User: The target is UPF0102 protein EYC71_09115 from Gammaproteobacteria: MQVMRSSGSLFENIALAHVKAQGLSLLERNFNCRFGEIDLILREGNVVVFLEVRYRKSQAFGGAMQSIGSHKRERLLKAASLFLQSRPEFARNACRFDVMAIAGSAQQPDINWQRNAFEAC

The starting binder is a nanobody: QVQLQESGGGLVQAGGSLRLSCAVSGSSSNAFYMGWYRQAPGKQREFVASILFFGLTDYRDSVKGRFTISRDNAKNTVYLQMNSLKPEDTAVYYCNAGHNVLDPDKGGGGYWGQGTQVTVSS

Folding the sequences together gives this model.
């Protein structure tokens, strides 16, 4: 069984560098549990940020950025709950769910960072 | 589209109990965050209790040990069991739900119910 980690890790690295340049810090990467994985867990001040990184070779899916499937969303919410349960120091923090869509090449990425991506339940 | 409907409020004597319920409709998934807030006349709305998807809870200090928050994810519903009620608990109680928790003290989620009155008499 071969993982698709190499290309996913590349775009996760691009995402991490981007959010660090914007002042966010990394709390945990690739948090894994029985419901799935959260790509990046970050901190912006007192806000815990759960970031899903998505790569597209083309921006032909302009609307797809806004429509993470309900299955994926539910798994991310469950995983985030387990993370907070395991880290009581963050249990009272504000938190949010972000999506970063990366298009183009690794050398010239086109980044679309949508904060509060799950705001509409 | 998303709607929150509280029920269970009423008039009760000090020392009594009430159970509040809040059902969330119009959403395809369970809310990450569910909570209860209250507002007495002339005062600011204040946090009472919250619960995350798998049951991680938090409470205002003044209600710890008397109030219990719980949720039923199959019914997309949150409950607040209020025991040993005091006149100072008199307020309109609001249900709050959502995925982002932007200000836990003032309201975590993006959706609010209309409120249900709880009155505790001496």
């Amino acid at each position: 069984m071969q993982v698709m980690r190499s290309s996913g890790s590349l775009f996760e690295n691009i995402a991490l560098a981007h959010v660090k340049a914007q002042g966010l810090s990394l709390l945990e990467r690739n948090f894994n549990c029985r419901f799935g994985e959260i790509d990046l867990i970050l901190r912006e001040g007192n806000v815990v940020v759960f970031l899903e990184v998505r790569y597209r070779k083309s921006q032909a899916f302009g609307g797809a950025m806004q429509s993470i499937g309900s299955h994926k969303r539910e798994r991310l919410l469950k995983a985030a709950s387990l993370f907070l349960q395991s880290r009581p120091e963050f249990a009272r923090n504000a938190c949010r769910f972000d999506v970063m869509a990366i298009a183009g090449s690794a050398q010239q990425p086109d980044i679309n960072w949508q904060r509060n991506a799950f705001e509409a339940c | 589209q998303v709607q929150l409907q509280e029920s269970g409020g009423g008039l009760v004597q000090a020392g009594g109990s009430l159970r509040l319920s809040c059902a969330v409709s119009g959403s395809s998934s369970n809310a990450f965050y569910m909570g209860w807030y209250r507002q007495a006349p002339g005062k600011q709305r204040e946090f009472v209790a919250s619960i995350l998807f798998f049951g991680l809870t938090d409470y205002r200090d003044s209600v710890k040990g008397r109030f219990t928050i719980s949720r039923d994810n199959a019914k997309n519903t949150v409950y607040l069991q209020m025991n040993s009620l005091k006149p100072e608990d008199t307020a309109v109680y609001y249900c709050n739900a959502g995925h982002n928790v932007l200000d836990p003290d003032k309201g975590g989620g993006g959706y609010w119910g209309q409120g249900t009155q709880v009155t505790v008499s001496s």

Where does it sit?

Reply: It covers a helical stretch of the target from R73 to Q85, the neighbouring loop and strand from A91 to F97, and the tail from N116 to C121. Numbering is sequential along each chain, with no antibody scheme. All structures and binding effects here are computed predictions, not measurements. Each trial is compared with the incumbent, the best design so far.

User: What does F to D at position 32 of the binder's CDR1 do?

Reply: The variant is far inferior by the score. F32 nestles among target L77, A80, S81, L84, C95 and F97, whereas with D32 no reliable complex emerges. A small charged side chain is probably a poor fit for this largely nonpolar pocket.

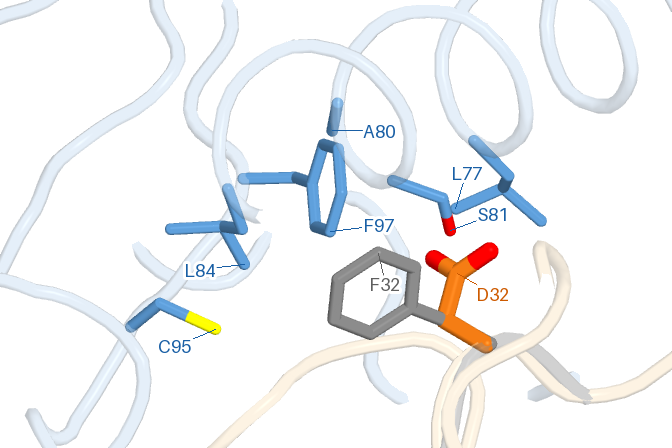
F to D at position 32, overlaid on the earlier pose near target L77, L84 and F97, with the old side chain gray, the new one orange and target residues blue. Each close-up shows one of several predicted models, with close polar atoms joined by dashes; only those that persist from model to model count as bonds in the text.

User: And N to L at position 100, in CDR3?

Reply: By the score, it is greatly inferior. N100 lies against target R96 and N116 and hydrogen-bonds to E119 and the F97 backbone. Leucine's side chain cannot form hydrogen bonds, which may be why the binder's placement becomes uncertain.

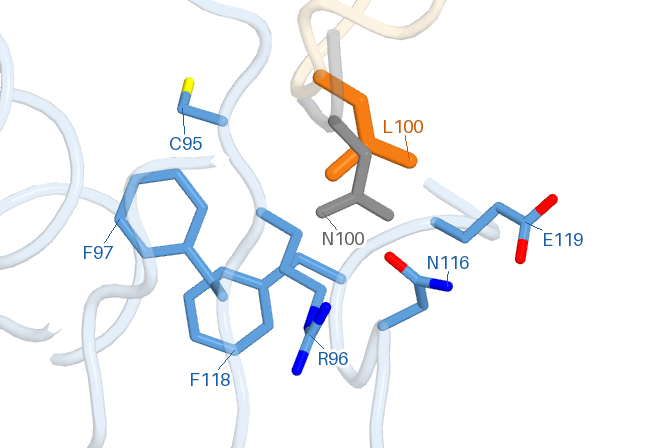
N to L at position 100, near target R96, F97, N116 and E119.

User: What about P to A at position 104, also in CDR3?

Reply: This is inferior by a wide margin, with no dependable binding mode. P104 touches only target A94, too little to explain the drop. Proline restricts the backbone, so it may help shape the loop.

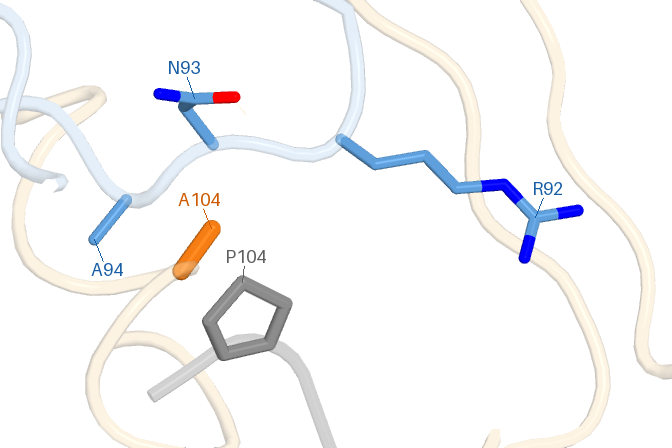
P to A at position 104, overlaid on the earlier pose near target R92, N93 and A94.

User: How does H to D at position 99, in CDR3, fare?

Reply: It is superior by the score and becomes the incumbent. D99 keeps the histidine's contacts with target L77 and F118 and adds a salt bridge to R73. Binder N30 also gains a backbone hydrogen bond to R73, so engaging that arginine plausibly explains the gain.

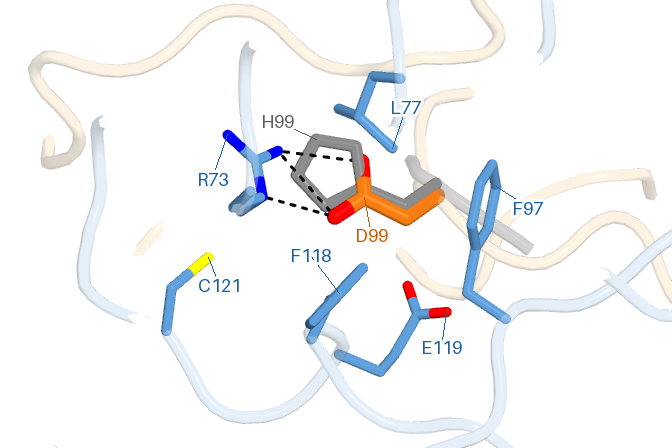
H to D at position 99, near target R73, L77 and F118.

User: What happens with N to F at position 100?

Reply: The score puts it far below the incumbent. There, N100 rests against target R96 and hydrogen-bonds to the backbone of F97 and N116. With phenylalanine the complex cannot be placed reliably, again suggesting that a nonpolar side chain leaves polar partners unsatisfied.

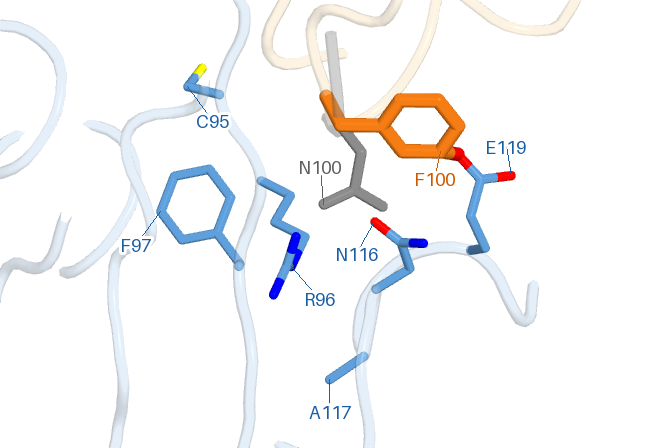
N to F at position 100, near target R96, F97 and N116.

User: And S to R at position 29, in CDR1?

Reply: The two are about level by the score, so the incumbent stays. S29 only grazes target R73. R29 makes fuller contact but brings two positive charges together, and these effects may cancel.

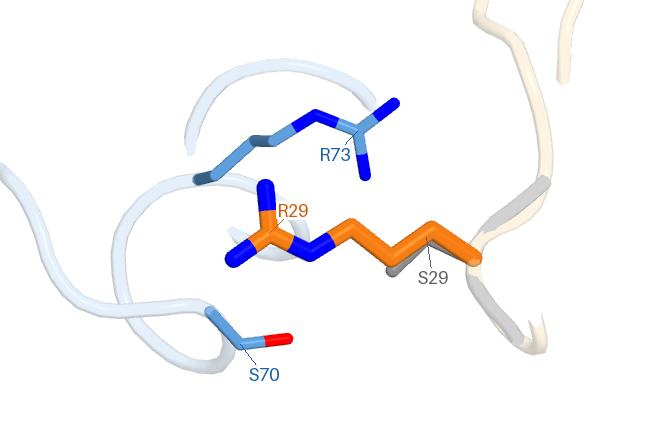
S to R at position 29, near target S70 and R73.

User: What comes of D to N at position 58, in CDR2?

Reply: The score rates it superior, and N58 joins D99 in the incumbent. D58 forms a salt bridge with target R92. N58 gives that up but stays against R92 and hydrogen-bonds to the A91 backbone, while binder Y111 gains contact with target C121. An amide can donate a hydrogen bond where a carboxylate cannot, which may suit this loop.

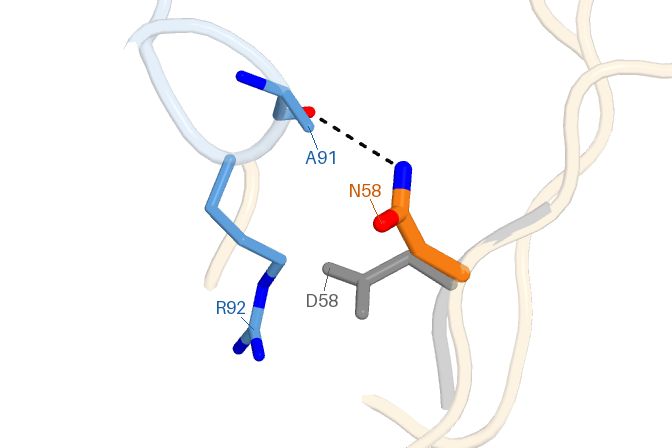
D to N at position 58, near target A91 and R92.

User: Now take F to L at position 53 and F to L at position 54, both in CDR2, with D to H at position 99.

Reply: Together they are superior by the score, and all are carried forward. L53 keeps contact with target K78 and trades E74 for L77. L54 retains target F35, K78 and L82 and adds S81, including a backbone hydrogen bond. The restored H99 touches target L77, F118 and C121, but both its salt bridge and binder N30's bond to R73 are gone. Leucines may fit the helix more snugly than rings, though no mutation can be credited alone.

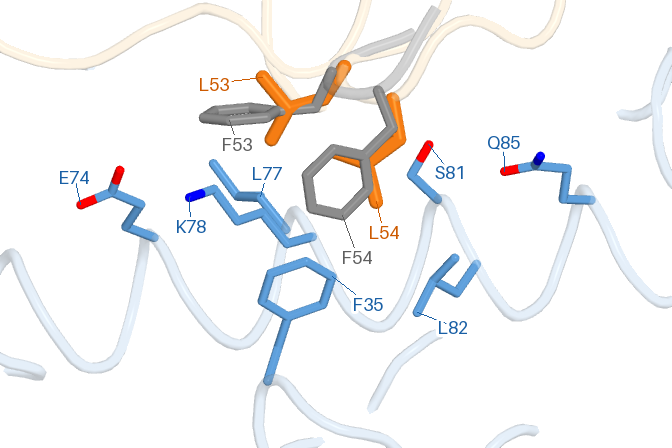
F to L at positions 53 and 54, near target F35, L77, K78, S81 and L82.

User: What about S to G at position 29, V to I at position 101 and P to K at position 104?

Reply: This set is inferior by the score. G29 loses faint contacts with target R73 and C121. I101, in CDR3, keeps valine's contact and backbone pairing with target C95. K104 leaves target A94 and hydrogen-bonds to the A91 backbone, while binder N58 loses its bond there. Binder S28 and N100 gain bonds to target R73 and N116, respectively, so the contacts give no clear cause. The complex does survive without the proline.

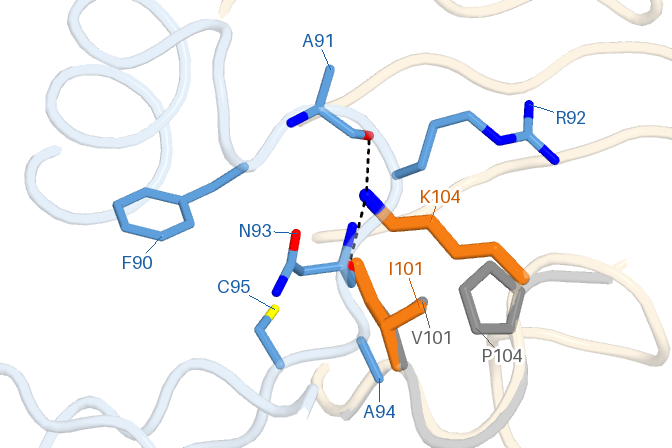
V to I at position 101 and P to K at position 104, near target A91, A94 and C95.

User: And G to R at position 98, N to S at position 100 and V to I at position 101?

Reply: The result is greatly inferior by the score, with no trustworthy placement. G98 has no lasting target contact, but arginine could crowd CDR3, and serine may be too short to reach N100's partners, target F97 and E119. I101 is a weaker suspect, since it pairs with target C95 in the previous trial.

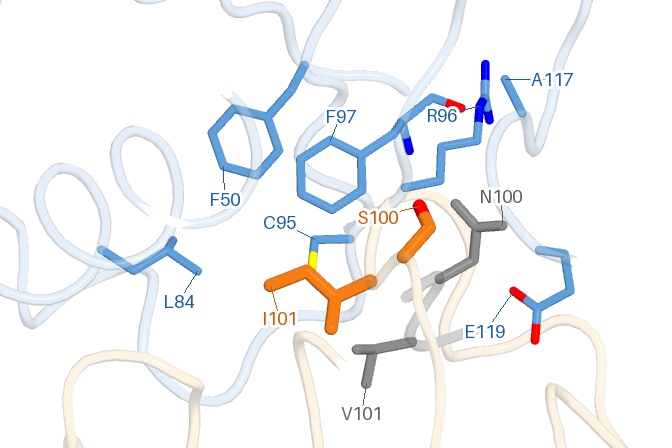
N to S at position 100 and V to I at position 101, overlaid on the earlier pose near target C95, F97 and E119.

User: How about L to F at position 53, H to Y at position 99 and V to T at position 101?

Reply: By the score, this is far inferior. F53 adds target E74 to its contacts, Y99 shifts from target L77 and C121 toward E119 and A120, and T101 keeps the pairing with target C95. Elsewhere, binder L54 and N58 lose their hydrogen bonds to target S81 and A91, and binder P104 leaves target A94. The interface seems to loosen broadly, with no single mutation identifiable as the cause.

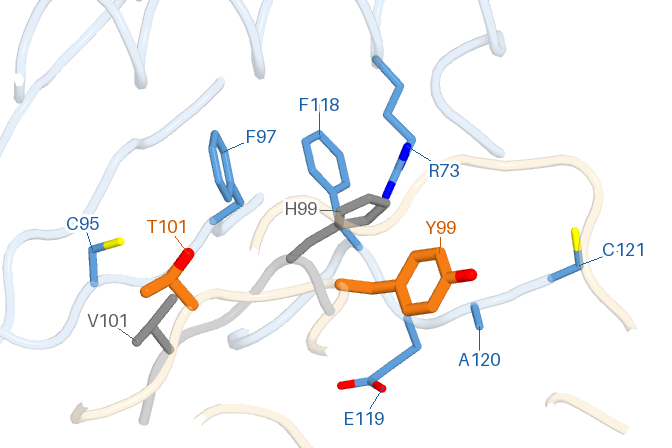
H to Y at position 99 and V to T at position 101, near target C95, F118, E119 and A120.

User: What do S to A at position 27, L to Y at position 56 and Y to H at position 111 do?

Reply: They leave the score essentially unchanged, and the incumbent stays. A27, in CDR1, replaces a hydrogen bond to the target C121 backbone with simple contact. Y56, in CDR2, adds target A91 to L84 and Q85. H111, in CDR3, loses the bond to the target E119 backbone. Binder F32 also loses contact with target C95, and binder N58 its bond to A91. Either these contacts matter little or the larger Y56 compensates.

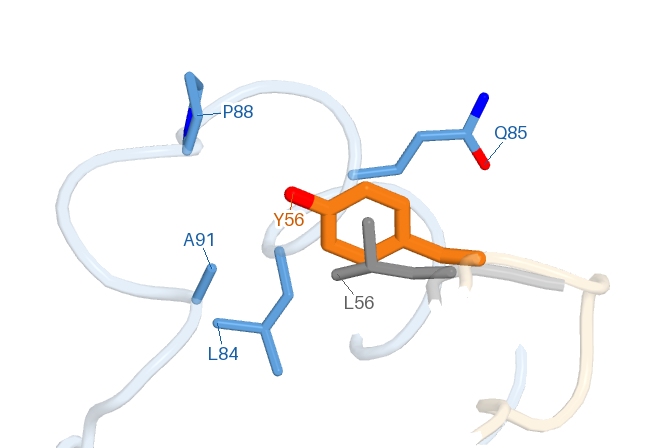
L to Y at position 56, near target L84, Q85 and A91.

User: And G to E at position 98, P to I at position 104 and G to N at position 110?

Reply: That variant is inferior by a large margin, and its position on the target is unresolved. G98 makes no consistent contact, G110 just brushes target E119, and P104 touches A94. With so little contact at stake, replacing two glycines and a proline may instead disturb CDR3's shape.

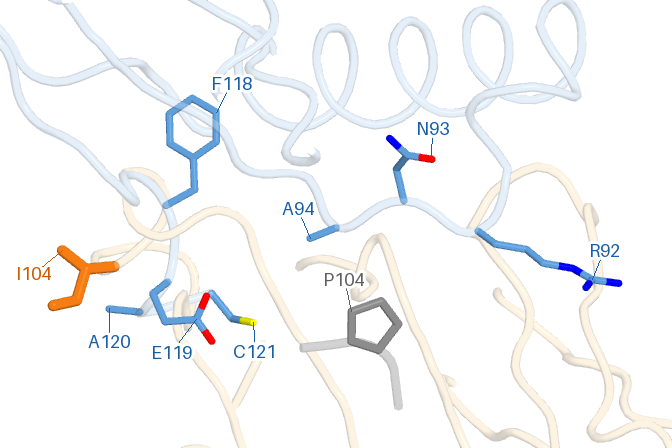
P to I at position 104, overlaid on the earlier pose near target R92, N93 and A94.

User: What about L to M at position 56?

Reply: The score shows no real difference, so L56 stays. Methionine keeps the contacts with target L84 and Q85 and reaches A91, as tyrosine does. This spot appears to accept several sizeable side chains without rewarding the extra reach.

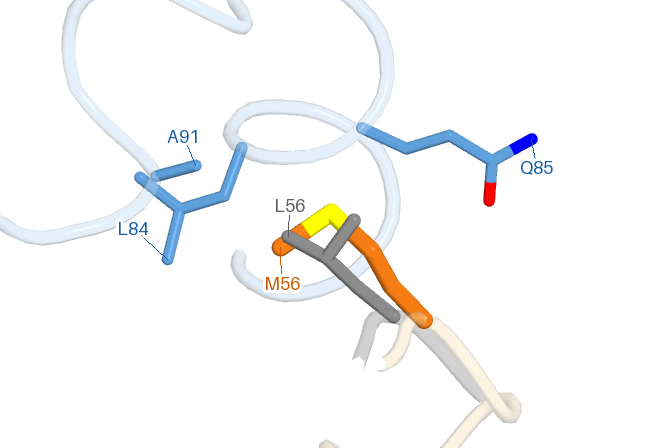
L to M at position 56, near target L84, Q85 and A91.

User: Consider L to I at position 54, N to D at position 100 and G to Q at position 109.

Reply: The combination is far inferior by the score and yields no credible complex. Isoleucine branches closer to the backbone, which could spoil L54's fit among target F35, K78, S81 and L82. D100 would put a negative charge beside target E119 and lose N100's donor group. G109 has no stable contact but may serve the CDR3 conformation. These possibilities cannot be separated.

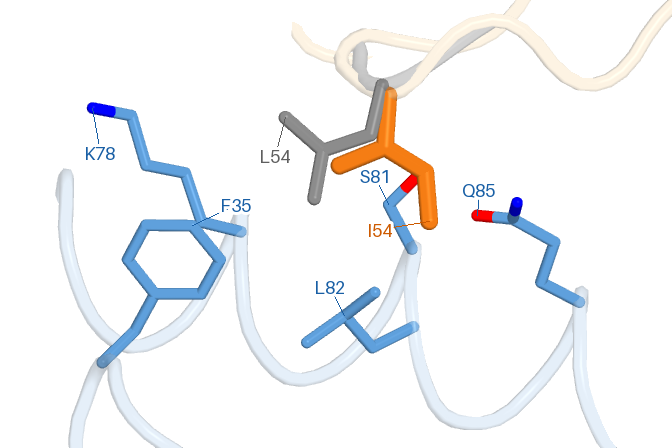
L to I at position 54, overlaid on the earlier pose near target F35, K78, S81 and L82.

User: And L to F at position 52, H to Y at position 99 and N to R at position 100?

Reply: This roughly ties by the score, leaving the incumbent in place. F52, in CDR2, touches target L84 as leucine does. Y99 keeps target L77 and F118 but loses C121. R100 stays against target R96 and N116 and hydrogen-bonds to N116 instead of F97 and E119, while binder V101 gains contact with target A94. Asparagine is therefore replaceable in this setting, perhaps because arginine also has reach and donates hydrogen bonds.

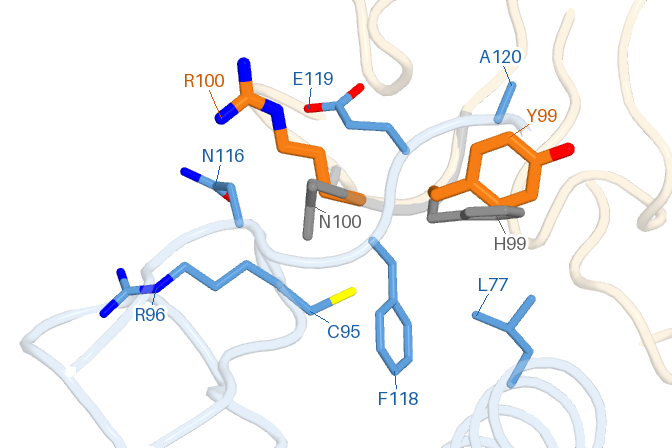
N to R at position 100 and H to Y at position 99, near target L77, R96, N116 and F118.

User: What about L to N at position 53, V to W at position 101 and P to L at position 104?

Reply: The score ranks it far inferior, and no convincing complex forms. N53 puts a polar group where leucine meets target L77 and K78. Tryptophan may be too bulky for V101's place beside target C95, and L104 removes the proline next to target A94. Any of these could contribute.

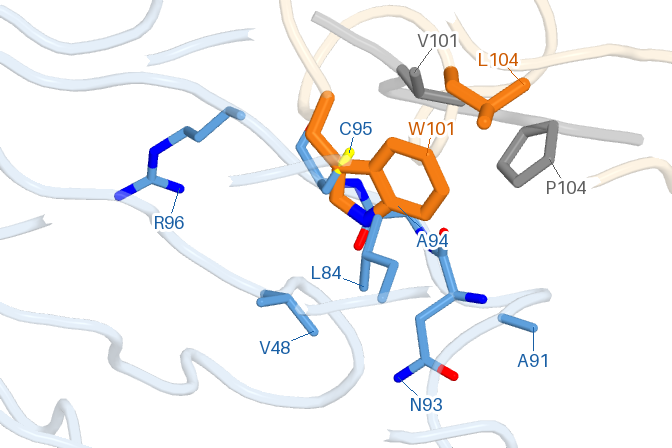
V to W at position 101 and P to L at position 104, overlaid on the earlier pose near target A94 and C95.

User: Which design is best overall?

Reply: It carries F to L at position 53, F to L at position 54 and D to N at position 58, with position 99 back at H. It is far superior to the start by the score, and its interface is predicted with confidence.

Its sequence is: QVQLQESGGGLVQAGGSLRLSCAVSGSSSNAFYMGWYRQAPGKQREFVASILLLGLTNYRDSVKGRFTISRDNAKNTVYLQMNSLKPEDTAVYYCNAGHNVLDPDKGGGGYWGQGTQVTVSS

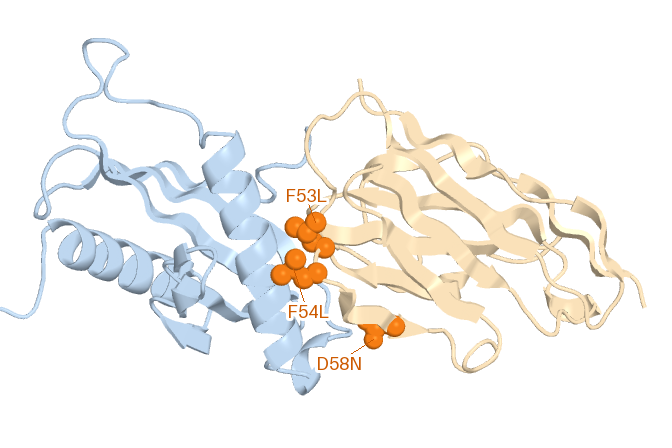
The whole final complex, with the target pale blue, the binder pale orange and side chains that differ from the start as orange spheres.

User: So what does this target want from a binder?

Reply: The predictions favor a large nonpolar side chain at binder position 32, where phenylalanine fills the pocket around target L77, L84 and F97. They favor leucines at binder 53 and 54 against the helix, though these are tested only in combination, and a neutral amide at 58 beside target A91 and R92.

In the binder's CDR3, they favor a hydrogen-bond donor with enough reach at 100, valine at 101 pairing with target C95, and proline at 104. Binder positions 29 and 56 are more permissive. So is 99, where histidine sits against target L77 and F118 and aspartate can engage R73.

The changes to avoid are aspartate at binder 32, nonpolar side chains at 100 and alanine at 104. Replacing the CDR3 glycines also looks risky, although that evidence comes only from combined mutations.